# Mutating a nanobody against the methyltransferase RsmD

Target, the 16S rRNA (guanine(966)-N(2))-methyltransferase RsmD from Comamonadaceae: MGRTTLPLHSLLAQHTPQAQPNARAKHNRAPQTAASHSLQPAGAVRIIGGQWKRRKLPIAAISSTACLRPTPDRVRETLFNWLGQNLTGWHCMDVCAGTGALGFEAASRGAASVLLFEKHPTLAAQLHANKTLLQASAIHIQTGDGLAAMQQLAQRQPHSINAIFLDPPFNANWYNQALQAAELLLHPQGFCYLEAPHEWAQDELAAAGWQRLRHLKAGAVHAHLLQPLPEPAP

Starting nanobody (VHH, 116 residues): QVQLVESGGGLVRTGGSLRLSCAASGSISSNYIFKWYRQAPGLQREWIATITGADIKSYASSVEGRFTGSRENEETVYLYLNNLEPEDTAVYYCEVFKFFSLESYWGQGTQVTVSS

Folding the sequences together gives this model.
């Protein structure tokens, strides 16, 4: 009777023509040896724990100087200490995956599935390459707008997700929309990680339906671990 | 294609217990998420339980402490309904959600009727 299918392509059916990155930053040092075979990656993210501990994953060289900044190792290590070392059986969502640092870490620690959204095609291609490199069967990558996909999924699949990682570009309206969708999509004992340039105070988060469990300031980054507030009994 | 069949419903007195089962056939995986819903007459379908891999279970507040889900294997989940009240009268539905493809499959439902 009720076969409900959310076709993946209808959630992510938009090609966003990202303007080509402009100039490469002059941060690259000249190769110190001509015989290096040009095997140096544009950068790498290191997996901290789990089955791929210490593996380095190449990250794409996009020339936008501030668009792509991986979560610092310290913050990522702290987040996964908060969540626990073993995420076996978890279903996770990395809504603005970027380098995939959070999503690949969750899969390394045993998550049963991690869905990564990334709208930049070059970054998405690198995520696919890294999935192949690790044979990461738990990772699934969707090119597209992760907020839009999360909002549509939340309407049809409430209480389905153990952890959601939110590391978005700056936009106060984005944060409120994302927190609304995440609250519905998480099961009641699930977790939301929110990375933001400013601290979100408990009063603000409570108004959006969230309890702040942990907070860390690291440089310009504020990391928050959130859990849904209980719904009032009817 | 995944096919789901719920069973185990019936008539029970207040305070009684039932075990519902949901049997899946077709291409199924331990990574698929099983969910239980119910629909009382004239009301919207209500989520009541989610059962994921590796013993991760969650429940709606209306049933927490009384209902327990379990996953016997990749293809079969149970819902144990304890301390039933007349307000628990509904058709109970099972859903399988394929997280990677964002697809859902539903059973036809099993009726639970709780008499006073």
């Amino acid at each position: 009777m009720g076969r409900t299918t959310l076709p993946l392509h209808s959630l992510l059916a938009q090609h966003t023509p990202q303007a080509q990155p402009n100039a490469r930053a002059k941060h690259n040092r000249a190769p110190q040896t001509a015989a290096s075979h040009s095997l140096q990656p544009a950068g790498a993210v290191r997996i901290i724990g789990g089955q791929w501990k210490r593996r380095k994953l190449p990250i794409a060289a996009i020339s936008s100087t501030a668009c792509l900044r991986p979560t610092p190792d310290r913050v990522r290590e702290t987040l996964f200490n908060w969540l626990g070392q073993n995420l076996t059986g978890w279903h996770c969502m990395d809504v603005c995956a970027g380098t995939g640092a959070l999503g690949f870490e969750a899969a390394s620690r045993g998550a049963a599935s991690v869905l990564l959204f990334e709208k930049h095609p070059t970054l998405a291609a690198q995520l696919h390459a890294n999935k192949t490199l690790l044979q990461a069967s738990a990772i699934h990558i969707q090119t597209g707008d992760g907020l839009a996909a999360m909002q549509q999924l939340a309407q049809r699949q409430p209480h389905s997700i153990n952890a959601i990682f939110l590391d978005p570009p700056f936009n106060a309206n984005w944060y409120n929309q994302a927190l609304q969708a995440a609250e519905l999509l998480l099961h009641p004992q699930g977790f939301c990680y929110l990375e933001a340039p400013h601290e979100w105070a408990q009063d603000e988060l409570a108004a959006a339906g969230w309890q702040r469990l942990r907070h860390l300031k690291a440089g310009a980054v504020h990391a928050h671990l959130l859990q849904p507030l209980p719904e009032p009994a009817p | 294609q995944v096919q789901l069949v719920e069973s185990g419903g019936g008539l029970v007195r207040t305070g009684g217990s039932l075990r519902l089962s949901c049997a899946a056939s077709g291409s199924i995986s331990s990574n698929y998420i099983f969910k239980w819903y119910r629909q009382a007459p004239g009301l919207q379908r209500e989520w009541i339980a989610t059962i994921t891999g590796a013993d991760i279970k969650s429940y709606a507040s209306s049933v927490e402490g009384r209902f327990t889900g379990s996953r016997e294997n990749e293809e079969t989940v149970y819902l144990y309904l304890n301390n039933l009240e007349p307000e628990d009268t509904a058709v109970y539905y099972c859903e399988v959600f394929k997280f990677f493809s964002l697809e859902s499959y539903w059973g036809q439902g099993t009726q639970v009727t709780v008499s006073s």

The site on RsmD combined strand residues (His91 to Met93, Ser113, Leu115, His140), a helix carrying Gln152, Leu153 and Arg156, and loops including Thr88 to Trp90, Gln157 to Asn162 and His187 to Gln189. Numbering is sequential along each chain, with no antibody scheme applied.

All structures and effects on binding here were computed, and none was checked by experiment. Each variant was made from, and compared with, the best design up to that point, called the working design. Mutated residues always belong to the nanobody.

## Phe100 to Pro

The Pro100 form was predicted to perform far better than the starting nanobody, and became the working design. The start had no reliable docking position, whereas now Pro100, in CDR3, rested against the target's His140. Proline is compact and restricts the backbone, so it may have removed awkward bulk or steadied the loop.

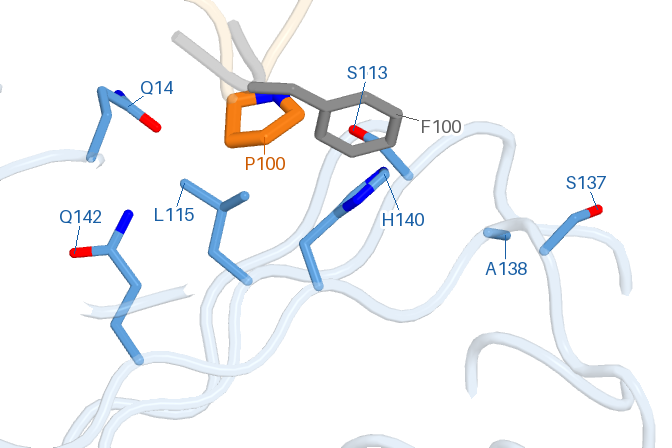
Phe100 to Pro near the target's Ser113, Leu115 and His140, with the old side chain gray, the new one orange and target residues blue. Only one of the repeated predictions is pictured each time, with dashes for its possible hydrogen bonds; the text goes by what most predictions agree on, which may be fewer bonds.

## Phe99 to Thr

This variant's predicted affinity sank far below the working design's. Phe99 in CDR3 had nestled among the target's His91, Leu115, Leu153, Ser160 and Ile161, and with threonine the model found no convincing complex. A small polar side chain probably could not fill that largely hydrophobic patch.

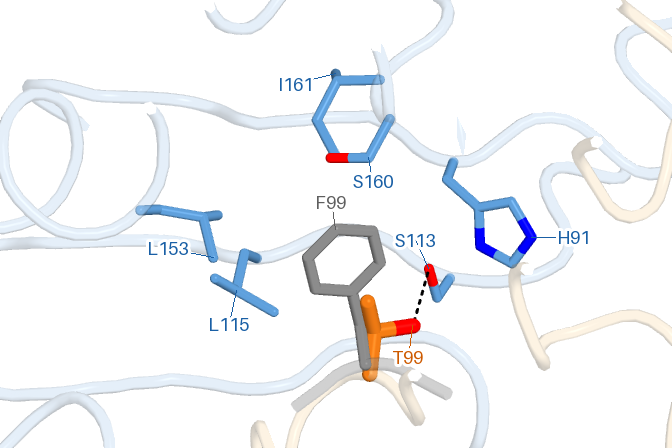
Phe99 to Thr, with the target's His91, Leu115, Leu153, Ser160 and Ile161.

## Pro100 to Glu

Glutamate here was computed to be roughly binding-neutral, and proline stayed. Glu100 still lay against the target's His140, but the nanobody shifted. Its Phe99 exchanged the target's Leu153 for Met93 and Ser113, and its Asn31 backbone hydrogen-bonded to the target's His91. Since a flexible, charged residue served too, the earlier gain probably owed more to removing phenylalanine than to proline's rigidity.

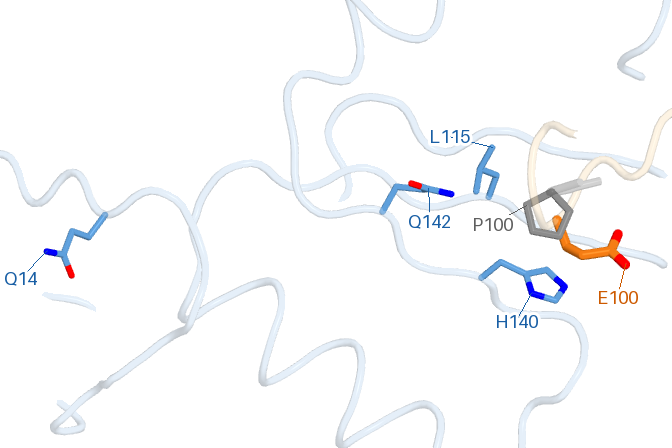
Pro100 to Glu beside the target's Leu115, His140 and Gln142.

## Thr52 to Gly

The Gly52 form performed far worse than the working design in the predictions. Thr52 in CDR2 had only grazed the target's Gly89, His91 and Asn162, and glycine kept just a light touch on His91. Such faint contacts hardly explain the drop, though glycine may have loosened the loop.

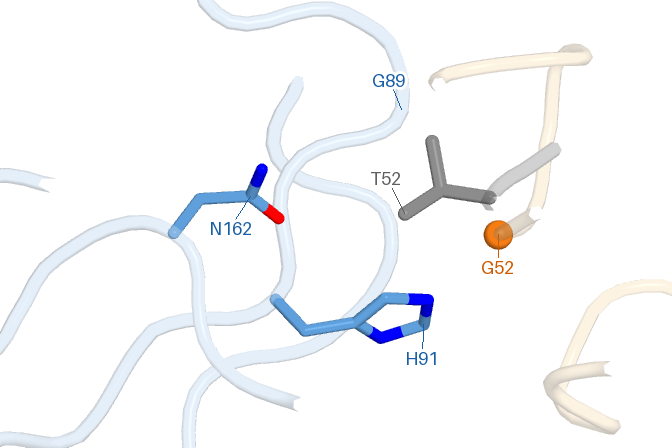
Thr52 to Gly, with the target's Gly89, His91 and Asn162.

## Ser104 to Gly

Modelled affinity rose above the working design's, and Gly104 was carried forward. Either residue merely brushed the target's Gln157, but the CDR3 neighbors gained contacts. Leu102 settled against the target's Gln152 and hydrogen-bonded through its backbone to Gln157, while Glu103 formed a salt bridge with the target's Arg156. Glycine's backbone freedom plausibly let the loop lie closer to the helix.

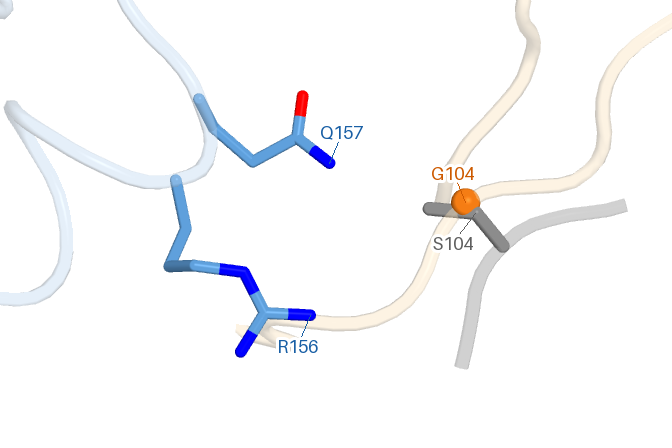
Ser104 to Gly next to the target's Arg156 and Gln157.

## Tyr32 to Asp

This CDR1 mutation was a large predicted loss for binding. Neither residue kept a lasting contact with the target, yet the pose moved. Among other changes, Phe99 left the target's Cys92 and Ile161, and Pro100 left its Leu115, which new contacts at the target's His91, Leu153 and His187 did not offset. Tyrosine may have been supporting the nanobody's own loops in a way a small acid could not.

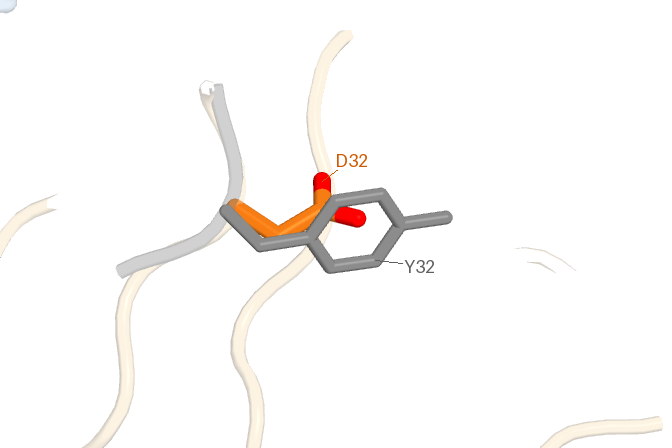
Tyr32 to Asp, with no target residue close enough to be drawn.

## Gly53 to Ser

The Ser53 form was predicted to perform on a par with the working design and was not kept. Gly53 in CDR2 had made no consistent contact, and serine just reached the target's Gly89, His91 and Ala112. Thr50 and Phe99 picked up the target's His187 and Ser160 respectively, while the Phe99 contact with Cys92 and the Pro100 contact with Leu115 lapsed. This edge apparently had room for a small side chain but offered little in return.

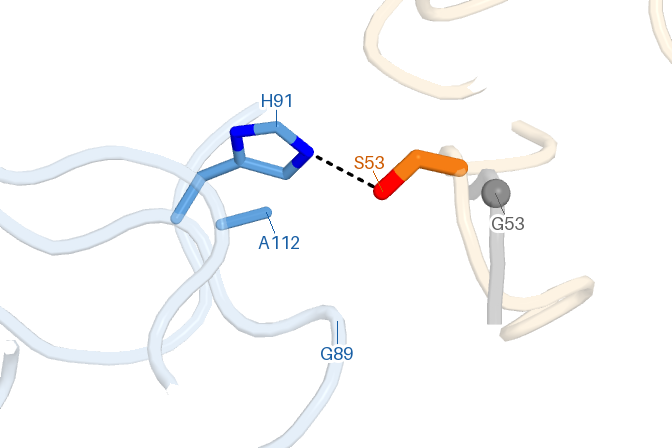
Gly53 to Ser near the target's Gly89, His91 and Ala112.

## Phe97 to Tyr

Computed affinity stayed about level, so phenylalanine remained at this CDR3 position. Both rings lay against the target's Gln157 and Ser160, and the added hydroxyl seemed to bring nothing. Farther off, Ser61 gained contact with the target's Glu231, and Thr52 eased away from its His91.

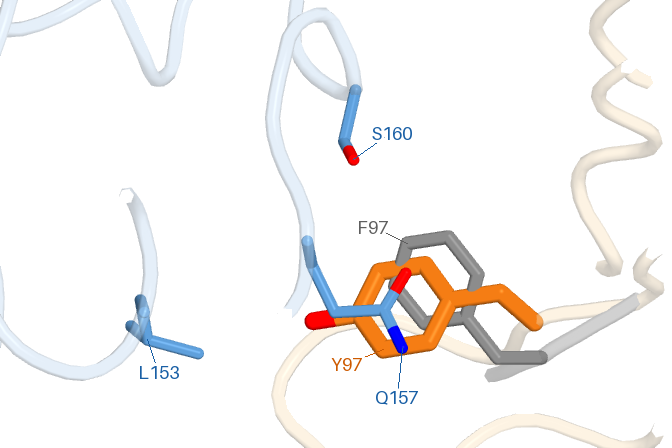
Phe97 to Tyr, with the target's Leu153, Gln157 and Ser160.

## Phe97 to Leu

Leucine was modelled as a large loss for binding. It kept phenylalanine's contact with the target's Gln157 but missed Ser160, and Leu102 came off the target's Gln152 and Arg156. Phe99 traded the target's Cys92 for Ser113 and His140, and the Ser101 backbone bonded to the target's Arg156. Hydrophobicity alone seemed insufficient: a flat ring probably both covered this loop and braced CDR3.

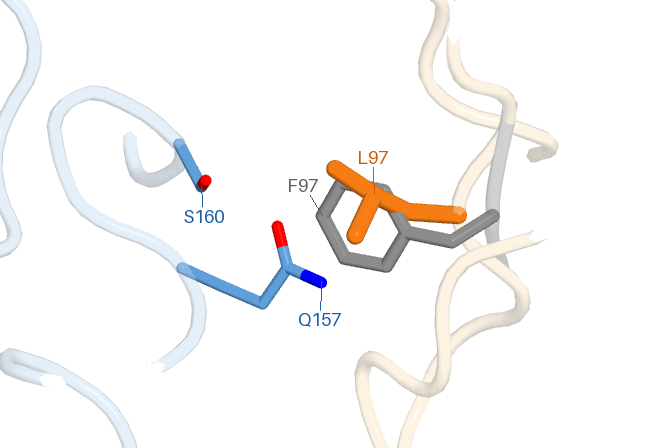
Phe97 to Leu against the target's Gln157 and Ser160.

## Phe97 to Ser

The Ser97 form was predicted to do far worse than the working design. With the ring gone from the target's Gln157 and Ser160, no dependable pose emerged. Serine can hydrogen-bond but covers little surface, and together the substitutions here pointed to a need for an aromatic residue.

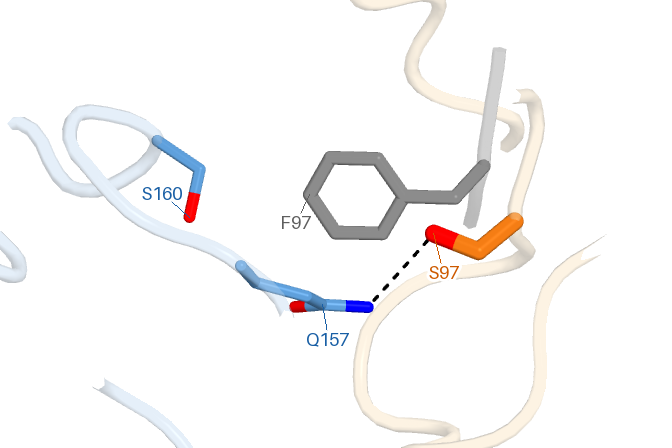
Phe97 to Ser, with the target's Gln157 and Ser160.

## Pro100 to Tyr

Expected affinity fell far below the working design's. Proline had by now been sitting against both Leu115 and His140 of the target, and tyrosine left the nanobody without a credible placement. That echoed the starting phenylalanine and suggested that this spot could take proline or glutamate but not a large aromatic ring.

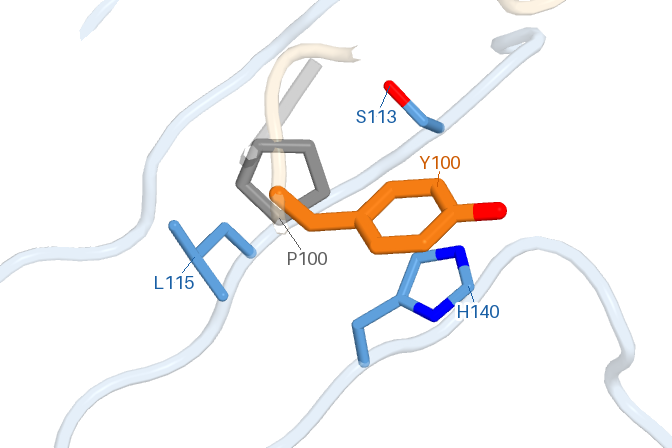
Pro100 to Tyr beside the target's Ser113, Leu115 and His140.

## Ile56 to Ser

This CDR2 mutation was a predicted loss for binding. Isoleucine had skimmed the target's Thr88, Gly89, Trp90 and Asn162, whereas serine made a hydrogen bond to Asn162. Phe99 and Pro100 slipped from the target's Cys92 and Leu115, but that had also happened harmlessly with Ser53. Perhaps an exposed hydrogen bond, competing with water, was worth less than isoleucine's shape.

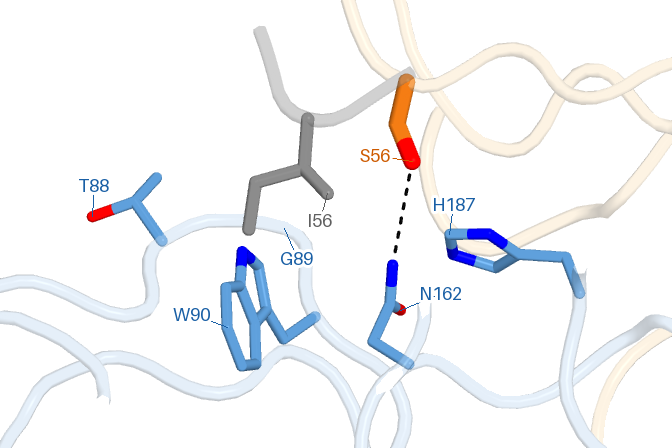
Ile56 to Ser near the target's Thr88, Gly89, Trp90, Asn162 and His187.

## Ser58 to Gly

The Gly58 form performed better in the predictions and became the working design. Ser58 in CDR2 had touched and hydrogen-bonded to the target's His187. Glycine bonded to it through the backbone instead, and Thr50 gained both packing and a backbone hydrogen bond with the same histidine. Removing the side chain likely let His187 approach the nanobody's main chain.

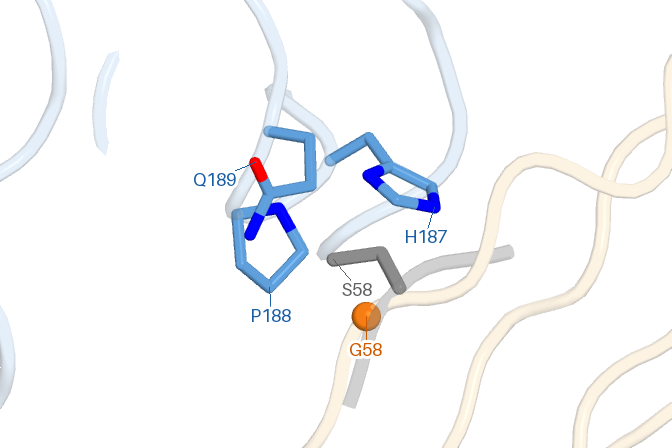
Ser58 to Gly, with the target's His187, Pro188 and Gln189.

## Ile56 to Leu

Modelled affinity dropped below the working design's. Position 56 now made a backbone hydrogen bond to the target's His187, which leucine kept while adding contact with Gln189. However, Thr50 lost its backbone bond to that histidine. With serine also disfavored, isoleucine's branching close to the backbone may have helped hold CDR2 in shape.

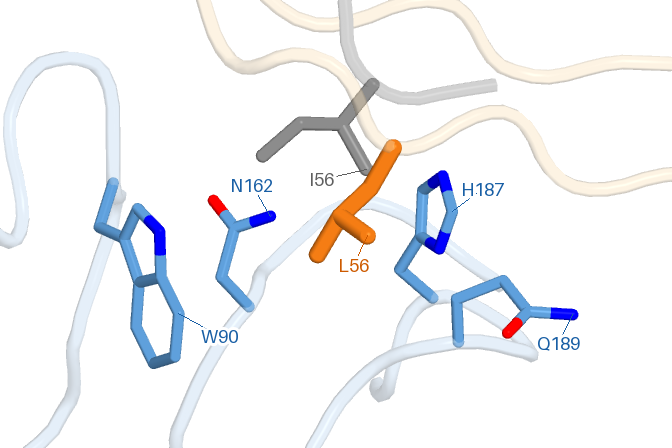
Ile56 to Leu among the target's Trp90, Asn162, His187 and Gln189.

## Gly58 to Thr

Threonine was computed to be a large loss for binding. It pressed against the target's His187 and Pro188, but glycine's backbone hydrogen bond disappeared, as did Thr50's packing and bond with His187. Glycine, serine and threonine ranked in that order, which suggested that added bulk here held the histidine away.

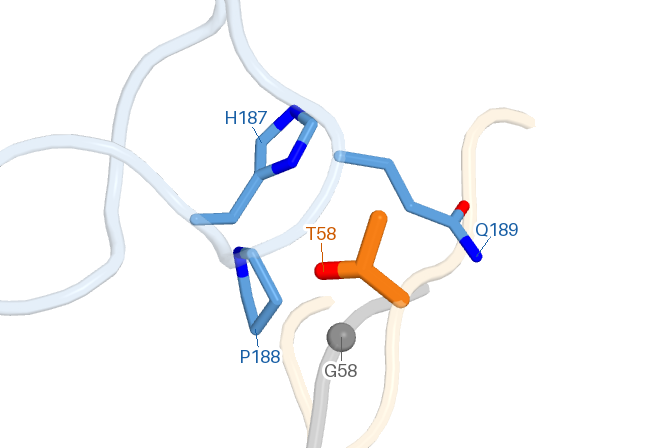
Gly58 to Thr against the target's His187, Pro188 and Gln189.

## Asn31 to Glu

The Glu31 form was predicted to match the working design and was not adopted. Both side chains at this CDR1 position only brushed the target's His91 and Ala112. The new charge presumably stayed mostly in solvent.

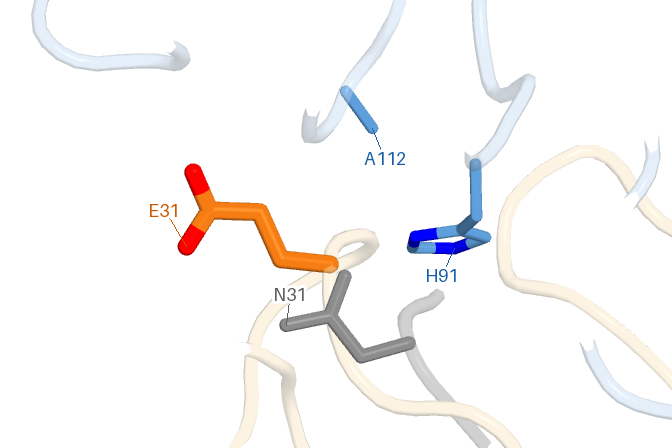
Asn31 to Glu near the target's His91 and Ala112.

## Glu103 to Trp

Predicted affinity stayed about level, and glutamate was retained. The salt bridge with the target's Arg156 gave way to tryptophan lying against that arginine. Arginine can pair with either an acid or an aromatic face, so one interaction may simply have replaced the other.

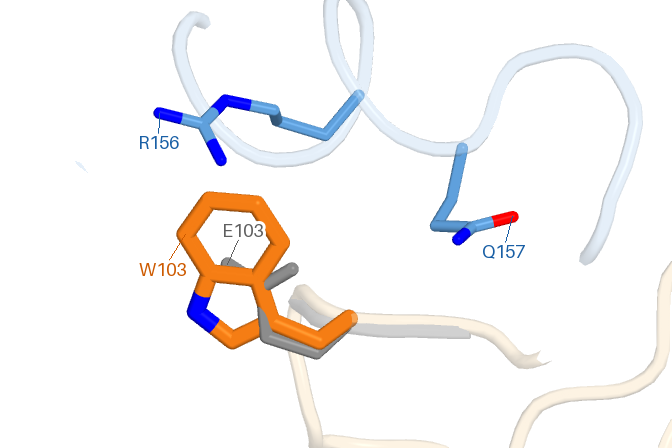
Glu103 to Trp, with the target's Arg156 and Gln157.

## The resulting design and what the target wants

The best design overall carried Phe100 to Pro, Ser104 to Gly and Ser58 to Gly. It had a confidently modelled interface and was predicted to bind far better than the start.

Final sequence: QVQLVESGGGLVRTGGSLRLSCAASGSISSNYIFKWYRQAPGLQREWIATITGADIKGYASSVEGRFTGSRENEETVYLYLNNLEPEDTAVYYCEVFKFPSLEGYWGQGTQVTVSS

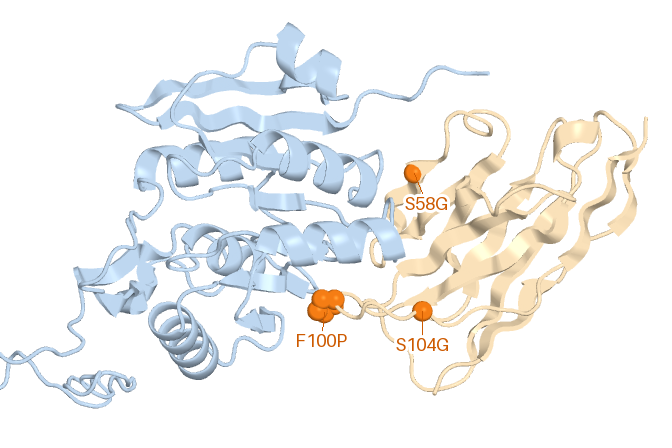
The whole final complex, with the target pale blue, the nanobody pale orange and the side chains that differ from the start as orange spheres.

The predictions favored an interface built on CDR3. Phe99 supplied a large hydrophobic side chain for the target's His91, Cys92, Leu115, Leu153 and Ile161, and position 97 needed Phe or Tyr over the target's Gln157 and Ser160. Position 100 accepted Pro or Glu beside the target's His140. Gly104 appeared to help Leu102 onto the helix, with Glu or Trp at 103 meeting the target's Arg156.

In CDR2, the models favored Gly58 and Ile56, whose backbones joined that of Thr50 in hydrogen-bonding to the target's His187. Other contacts were never probed by mutation: Lys35 and Glu95 bonded to the target's Gln157, Ile33 lay on its His91 and Ser160, and Trp47 covered its His159 and Pro188.

The predictions argued against aromatic rings at 100, removing the rings at 97 or 99, and adding bulk at 58. They also favored keeping Tyr32 and Thr52 despite their scant target contact, while positions 31 and 53 tolerated the substitutions tried without any gain.